Interviewer: The starting design is an 87-residue minibinder against a DUF2093 domain-containing protein from Alphaproteobacteria.

The target's sequence is: MMLDTLGRPARLRYLSGSYHVLAPGEFVTCAVTGKRIALPALRYWSHELQEPYADAAAATARYQEMKEKGRL

The binder starts as: SRPMKKMIKLFEKKLSKKQRKRVRKALQKFAKKHGAHVSDDVAEDTVNAMQKYSARSALEVFIINTLGHITDELKDELAQMIVDALA

The two are predicted to dock like this:
Amino acid sequence: MMLDTLGRPARLRYLSGSYHVLAPGEFVTCAVTGKRIALPALRYWSHELQEPYADAAAATARYQEMKEKGRL
Amino acid sequence: SRPMKKMIKLFEKKLSKKQRKRVRKALQKFAKKHGAHVSDDVAEDTVNAMQKYSARSALEVFIINTLGHITDELKDELAQMIVDALA
């Protein structure tokens, strides 16, 4: 039986500097851009907001948004 | 802080390729000093974010993402290293 070649999303618990895999999968979805991020390529996340980011720009945009809203 | 203000002013203009490389190396040196590793692609992404969005906010995100915590001392240290790299 052929499985979906795109694989399944992972569920992660994000920590400061690492993450734990809660449910196995091949990617997570950037909370800012909607891009899929393969787990081996995942570099950016917020442990406070529990969300991943595709790149430094997405992470910075979210950080700046939250600071402007007084949420950080 | 004086190092942060100096750094912000330097990023008001577009950095040359050589300047971007110097900043990438400063980011990697800072991380190594604090027991972390930063790849070339993460360093380049950080420089892009500093130039495109906010030098201050991208620096702060870099410290948090790399070290898992942030202090005024860490911000000033990295800002000074970047200023020195661009001197």

How does it sit?

Designer: Helices 3 and 4 form the binding face. From helix 3, V42 rests on target R43, while D45, A49 and Y53 run along target A56, A57 and A61. From helix 4, S57, E60, V61 and I64 surround target Y63, and E60 forms a salt bridge with target K67. All structures and outcomes here are model predictions, so experiments might show something different.

Interviewer: The first step pairs T46W with V61A. Binder T46 only grazes target Y44 and A56, and V61 lies against target A59 and Y63. Does the pair help, hurt or do nothing?

Designer: It helps predicted binding, and both swaps are carried forward. W46 packs against target Y44 and A56, binder D45 gains contact with target Y44, and binder A61 keeps target Y63. The large indole ring probably fills space that threonine leaves open, though this step cannot divide the credit.

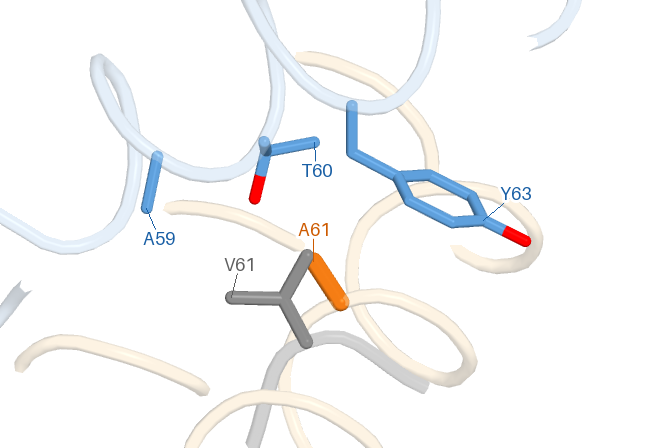
V61A beside target A59, T60 and Y63, with the old side chain gray, the new one orange and target residues blue. Each close-up shows one of several predicted models, with close polar atoms joined by dashes; only those that persist from model to model count as bonds in the text.

Interviewer: Binder P3, in helix 1, and V38, in a loop, have no lasting target contact. Is binding impaired by P3S with V38L?

Designer: No, it's predicted to be preserved. Neither new side chain engages the target, which probably explains the indifference. Neither is kept.

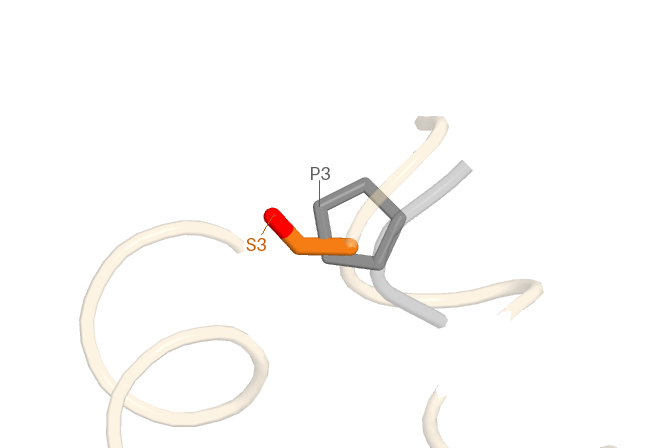
P3S, with no target residue near enough to draw.

Interviewer: Binder I64, in helix 4, leans on target Y63. Does I64D improve binding, or is it a liability?

Designer: Neither; it's modelled as neutral, so isoleucine stays. Aspartate still touches target Y63, although binder E60 loses its hydrogen bond to that tyrosine. The position apparently doesn't require a hydrophobic side chain.

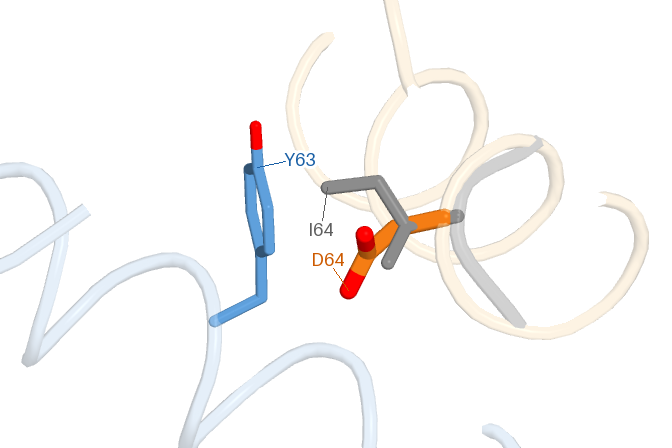
I64D beside target Y63.

Interviewer: Binder A49 sits against target A56 and A57, and binder A61 against target Y63. With A49G and A61G, would the complex be more or less stable?

Designer: Far less stable, by prediction, so both alanines remain. The variant cannot be placed reliably on the target, leaving no contacts to interpret. Glycine removes a packing methyl group and tends to loosen helices, and either effect could matter at either position.

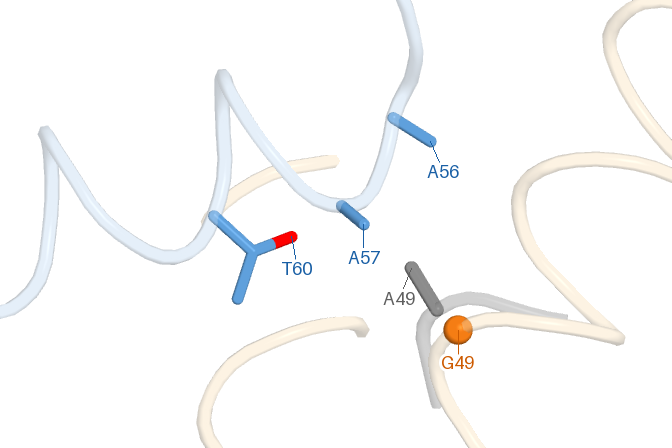
A49G beside target A56, A57 and T60.

Interviewer: In the best design so far, binder Y53 covers target T60, A61 and Q64, and binder A58 meets target T60. How do you rate Y53F with A58L?

Designer: The pair badly hurts predicted binding and is dropped. F53 touches target A57 in place of the tyrosine's partners, while L58 stays on target T60. Leucine may be too bulky there, or the shifted ring may fit poorly; the effects can't be separated.

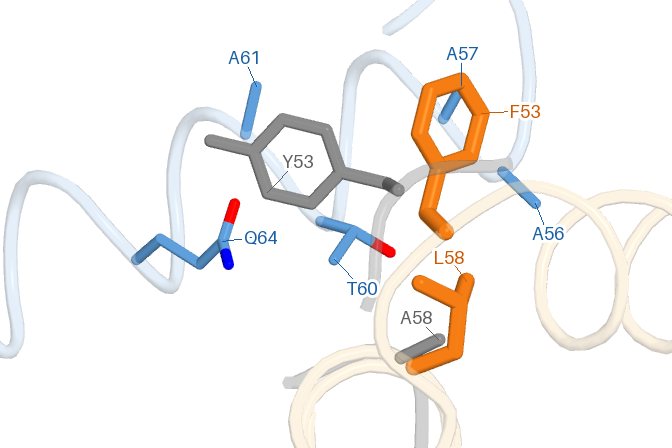
Y53F and A58L among target A56, A57, T60, A61 and Q64.

Interviewer: Binder L67, at the end of helix 4, just brushes target S16. Does L67I impair binding?

Designer: No, computed binding is about the same, and leucine stays. Isoleucine has no regular contact with the target, so that light touch seems dispensable.

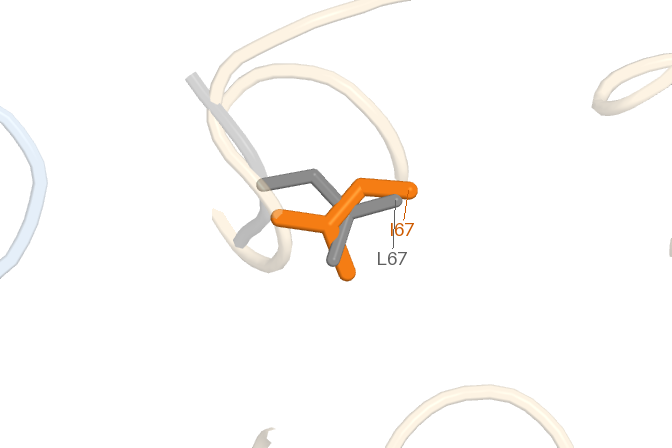
L67I, with no target residue within drawing range.

Interviewer: Binder W46 lies against target Y44 and A56. Is W46V an improvement or a liability?

Designer: It's a large predicted liability, so tryptophan is retained. Valine loses target Y44 and scarcely reaches A56. Because this swap comes alone, it shows that the residue at 46 matters, most likely because a broad ring covers surface that a short branched side chain cannot.

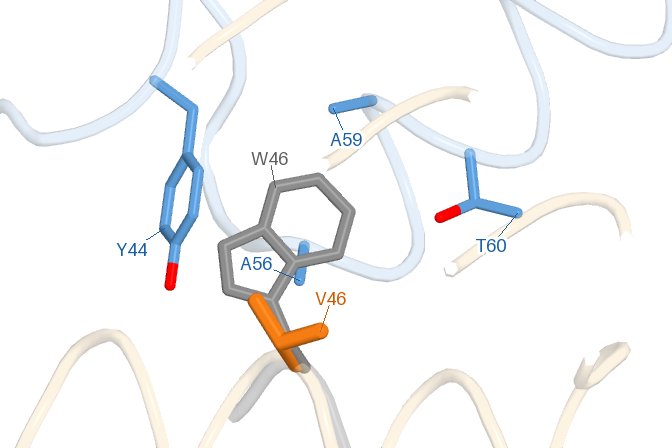
W46V beside target Y44, A56, A59 and T60.

Interviewer: Back to binder L67 and its glancing contact with target S16. If L67A went in, would the complex be more or less stable?

Designer: Less stable in the prediction, so it isn't adopted. Alanine doesn't hold onto the target, and binder S57 stops packing against target Q64. Since isoleucine also gives up target S16 at no cost, I infer that hydrophobic bulk here supports the binder's own structure.

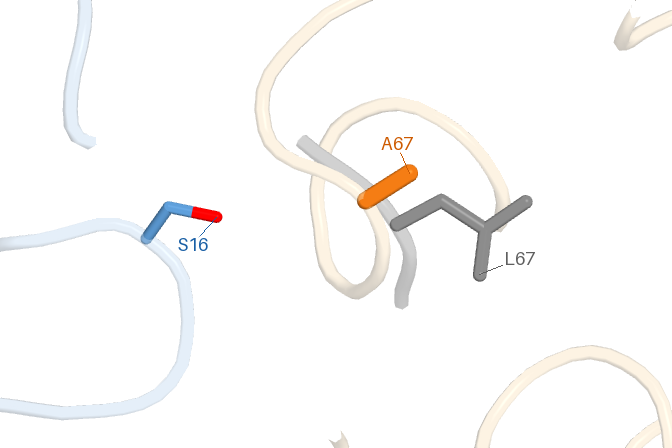
L67A near target S16.

Interviewer: Binder Y53, in helix 3, still spans target T60, A61 and Q64. Does Y53I help, hurt or leave things level?

Designer: It helps modelled binding, and this becomes the best design so far. I53 settles against target A57 and T60. A compact aliphatic side chain plausibly fits their methyl groups better than a long aromatic one does.

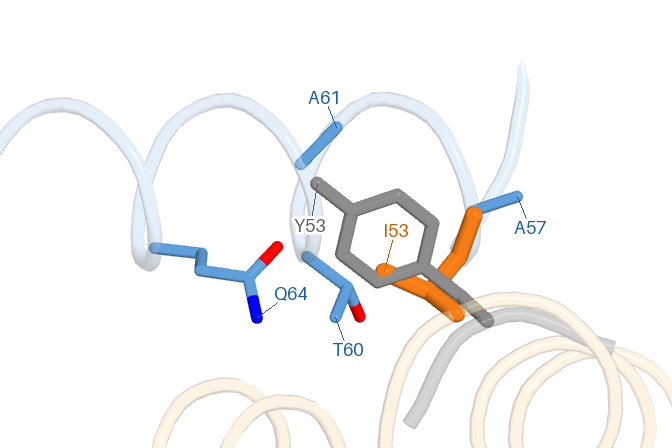
Y53I beside target A57, T60, A61 and Q64.

Interviewer: In helix 4, binder T66 has no persistent target contact, and L67 skims target S16. Is binding impaired by T66I with L67I?

Designer: Yes, it's predicted to be impaired, and the pair is set aside. Neither isoleucine engages the target, but neighbouring binder N65 loses its hydrogen bond to the backbone of target W45. L67I alone is neutral in the earlier design, so suspicion falls on T66I or the combination, perhaps through a shift in this end of the helix.

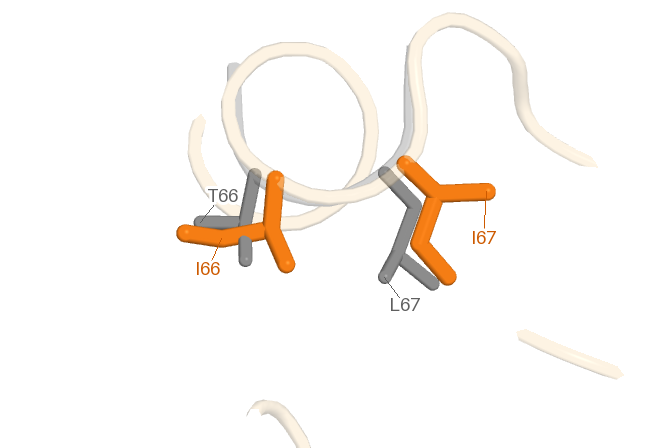
T66I and L67I, with no target residue close enough to show.

Interviewer: Binder I53 now rests on target A57 and T60. Does I53W improve binding, or is it a liability?

Designer: It's a liability for computed binding, so I53 stays. Tryptophan reaches target T60, A61 and Q64, as tyrosine does, and adds a hydrogen bond to Q64. Both rings miss target A57 in these comparisons and trail isoleucine, which suggests that a snug fit there is worth more than wider reach.

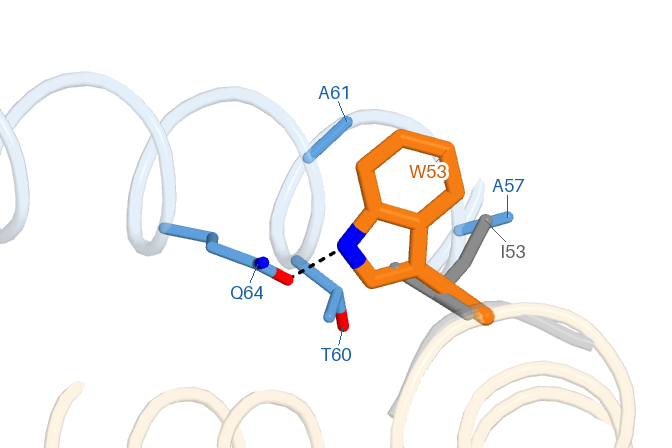
I53W beside target A57, T60, A61 and Q64.

Interviewer: Binder R56, in helix 4, has no consistent target contact at this point. Would R56E make the complex more or less stable?

Designer: It's expected to be about equally stable, and arginine remains. Glutamate comes just within reach of target K67. Opposite charges attract, but such a marginal contact probably adds little when water competes for both.

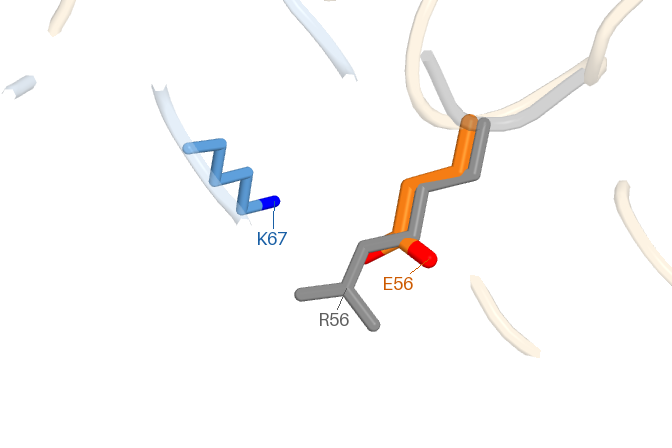
R56E near target K67.

Interviewer: Binder H37 is in a loop, with no settled partner on the target. How would you rate H37L?

Designer: Neutral for predicted binding, and it isn't kept. Leucine stays off the target too. Binder N65 picks up contact with target Y44, without evident benefit.

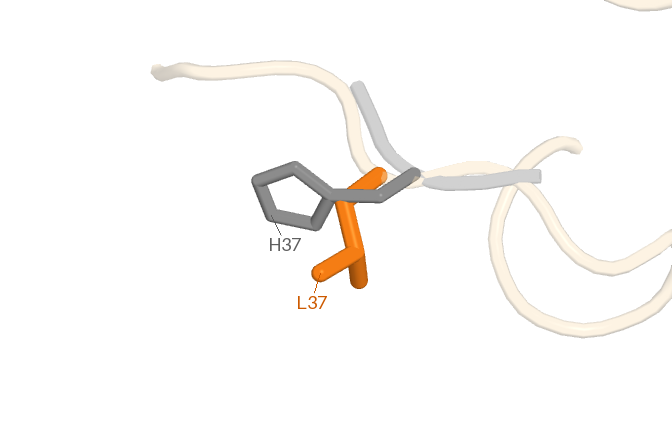
H37L, with no target residue near enough to appear.

Interviewer: Binder D45 and W46 both press against target Y44 and A56, and D45 hydrogen-bonds to that tyrosine and to the backbone of that alanine. Do D45F and W46R together impair binding?

Designer: Yes, severely in the prediction, and both are discarded. No dependable bound arrangement emerges, so I can only reason from chemistry. Phenylalanine cannot make aspartate's hydrogen bonds, and arginine puts a flexible, charged chain where the indole packs. Either could be responsible.

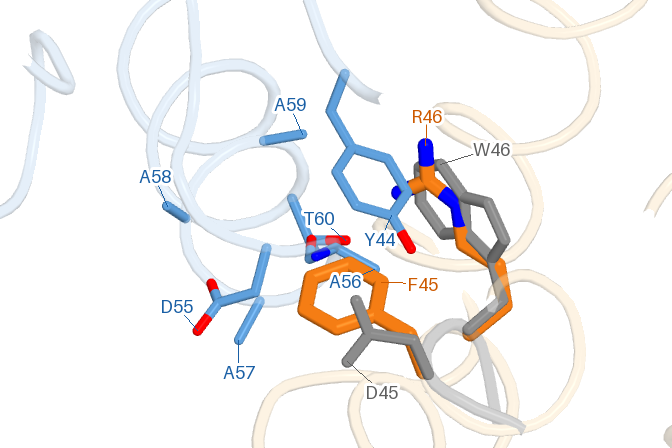
D45F and W46R laid onto the earlier design's pose, with target Y44, D55, A56, A57, A58, A59 and T60.

Interviewer: Binder V42 touches target R43 and Y44, and binder A58 touches target T60. Is V42I with A58V an improvement or a liability?

Designer: A predicted liability, so neither goes forward. Both larger residues keep their partners, and binder A61 gains target T60, but binder A49 loses target A57. Extra bulk at one or both sites may nudge the helices out of their close fit.

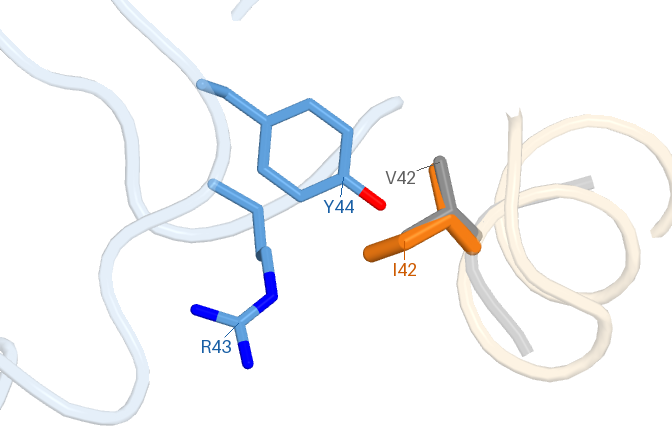
V42I beside target R43 and Y44.

Interviewer: Binder M81, in helix 5, makes no sustained contact with the target. With M81L, would the complex be more or less stable?

Designer: About equally stable, as modelled, and methionine stays. Leucine is similarly hydrophobic and also makes no contact, so the interface probably has little to respond to.

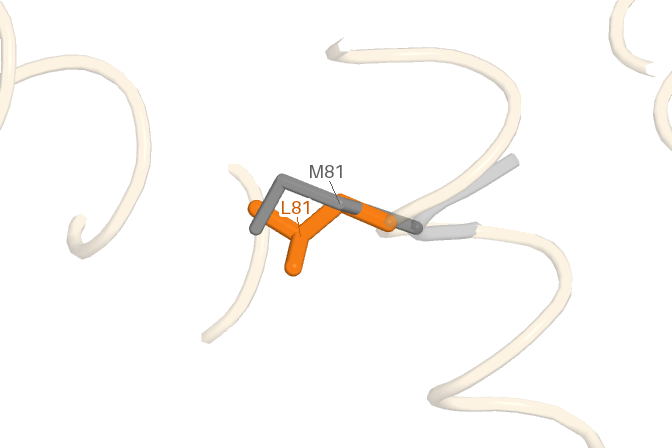
M81L, with no target residue close enough to draw.

Interviewer: Binder S57 touches and hydrogen-bonds to target Q64, while binder A58 sits on target T60. Does S57R with A58H help, hurt or make no difference?

Designer: It greatly hurts predicted binding and is rejected. R57 still touches target Q64 but lacks the hydrogen bond, while H58 makes a new one to target T60. Meanwhile, binder A49 loses both target A56 and A57. The larger side chains may prop helix 3 away from the target, though neither can be blamed alone.

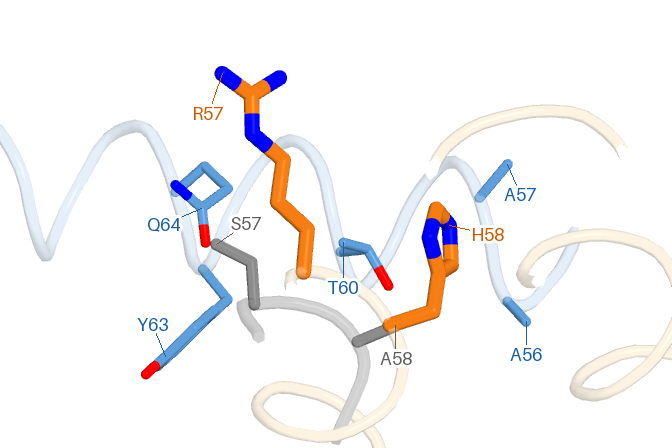
S57R and A58H among target A56, A57, T60, Y63 and Q64.

Interviewer: Binder E60 lies against target Y63, hydrogen-bonds to it and forms the salt bridge with target K67. Is binding impaired by E60W?

Designer: Yes, computed binding is far worse, so glutamate stays. Tryptophan rests on target K67 but gives up the salt bridge and the contacts with target Y63, and binder A49 loses target A57. The same hydrogen bond disappears harmlessly with I64D, so the lost charge pairing or altered packing is the likelier cause.

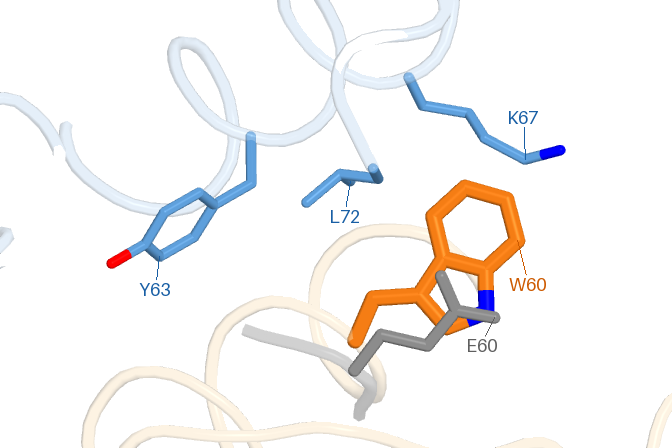
E60W beside target Y63, K67 and L72.

Interviewer: Which design comes out best overall?

Designer: The one carrying T46W, V61A and Y53I. It is predicted to bind far better than the starting design, and its interface is modelled with confidence.

Its sequence is: SRPMKKMIKLFEKKLSKKQRKRVRKALQKFAKKHGAHVSDDVAEDWVNAMQKISARSALEAFIINTLGHITDELKDELAQMIVDALA

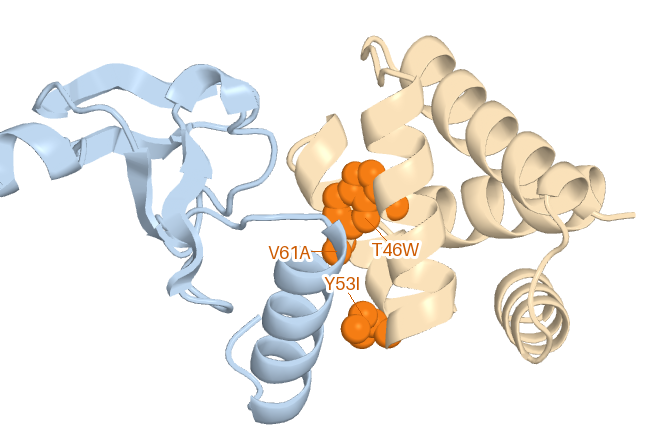
The whole final complex, with the target pale blue, the binder pale orange and the side chains that differ from the start as orange spheres.

Interviewer: So what does this target want from a binder?

Designer: On helix 3, the predictions favor a broad aromatic ring at 46, against target Y44 and A56, and a compact aliphatic residue at 53, against target A57 and T60. On helix 4, they favor glutamate at 60, beside target Y63 and K67. Single swaps support each of these.

Paired swaps argue less directly for keeping the hydrogen bonds of binder D45 and S57, valine at 42, and alanine at binder positions 49, 58 and 61. Small side chains seem to let the binder lie close to the target's alanine-rich helix.

The predictions discourage shrinking 46 to valine, putting large rings at 53 or 60, and placing glycine at both 49 and 61. Every pair that enlarges binder A58 also fares worse. At the edge, they favor keeping T66 and a sizeable hydrophobic residue at 67, while 56 and 64 tolerate an acidic one. An added hydrogen bond does not appear to make up for losing the close fit over target A56 and A57.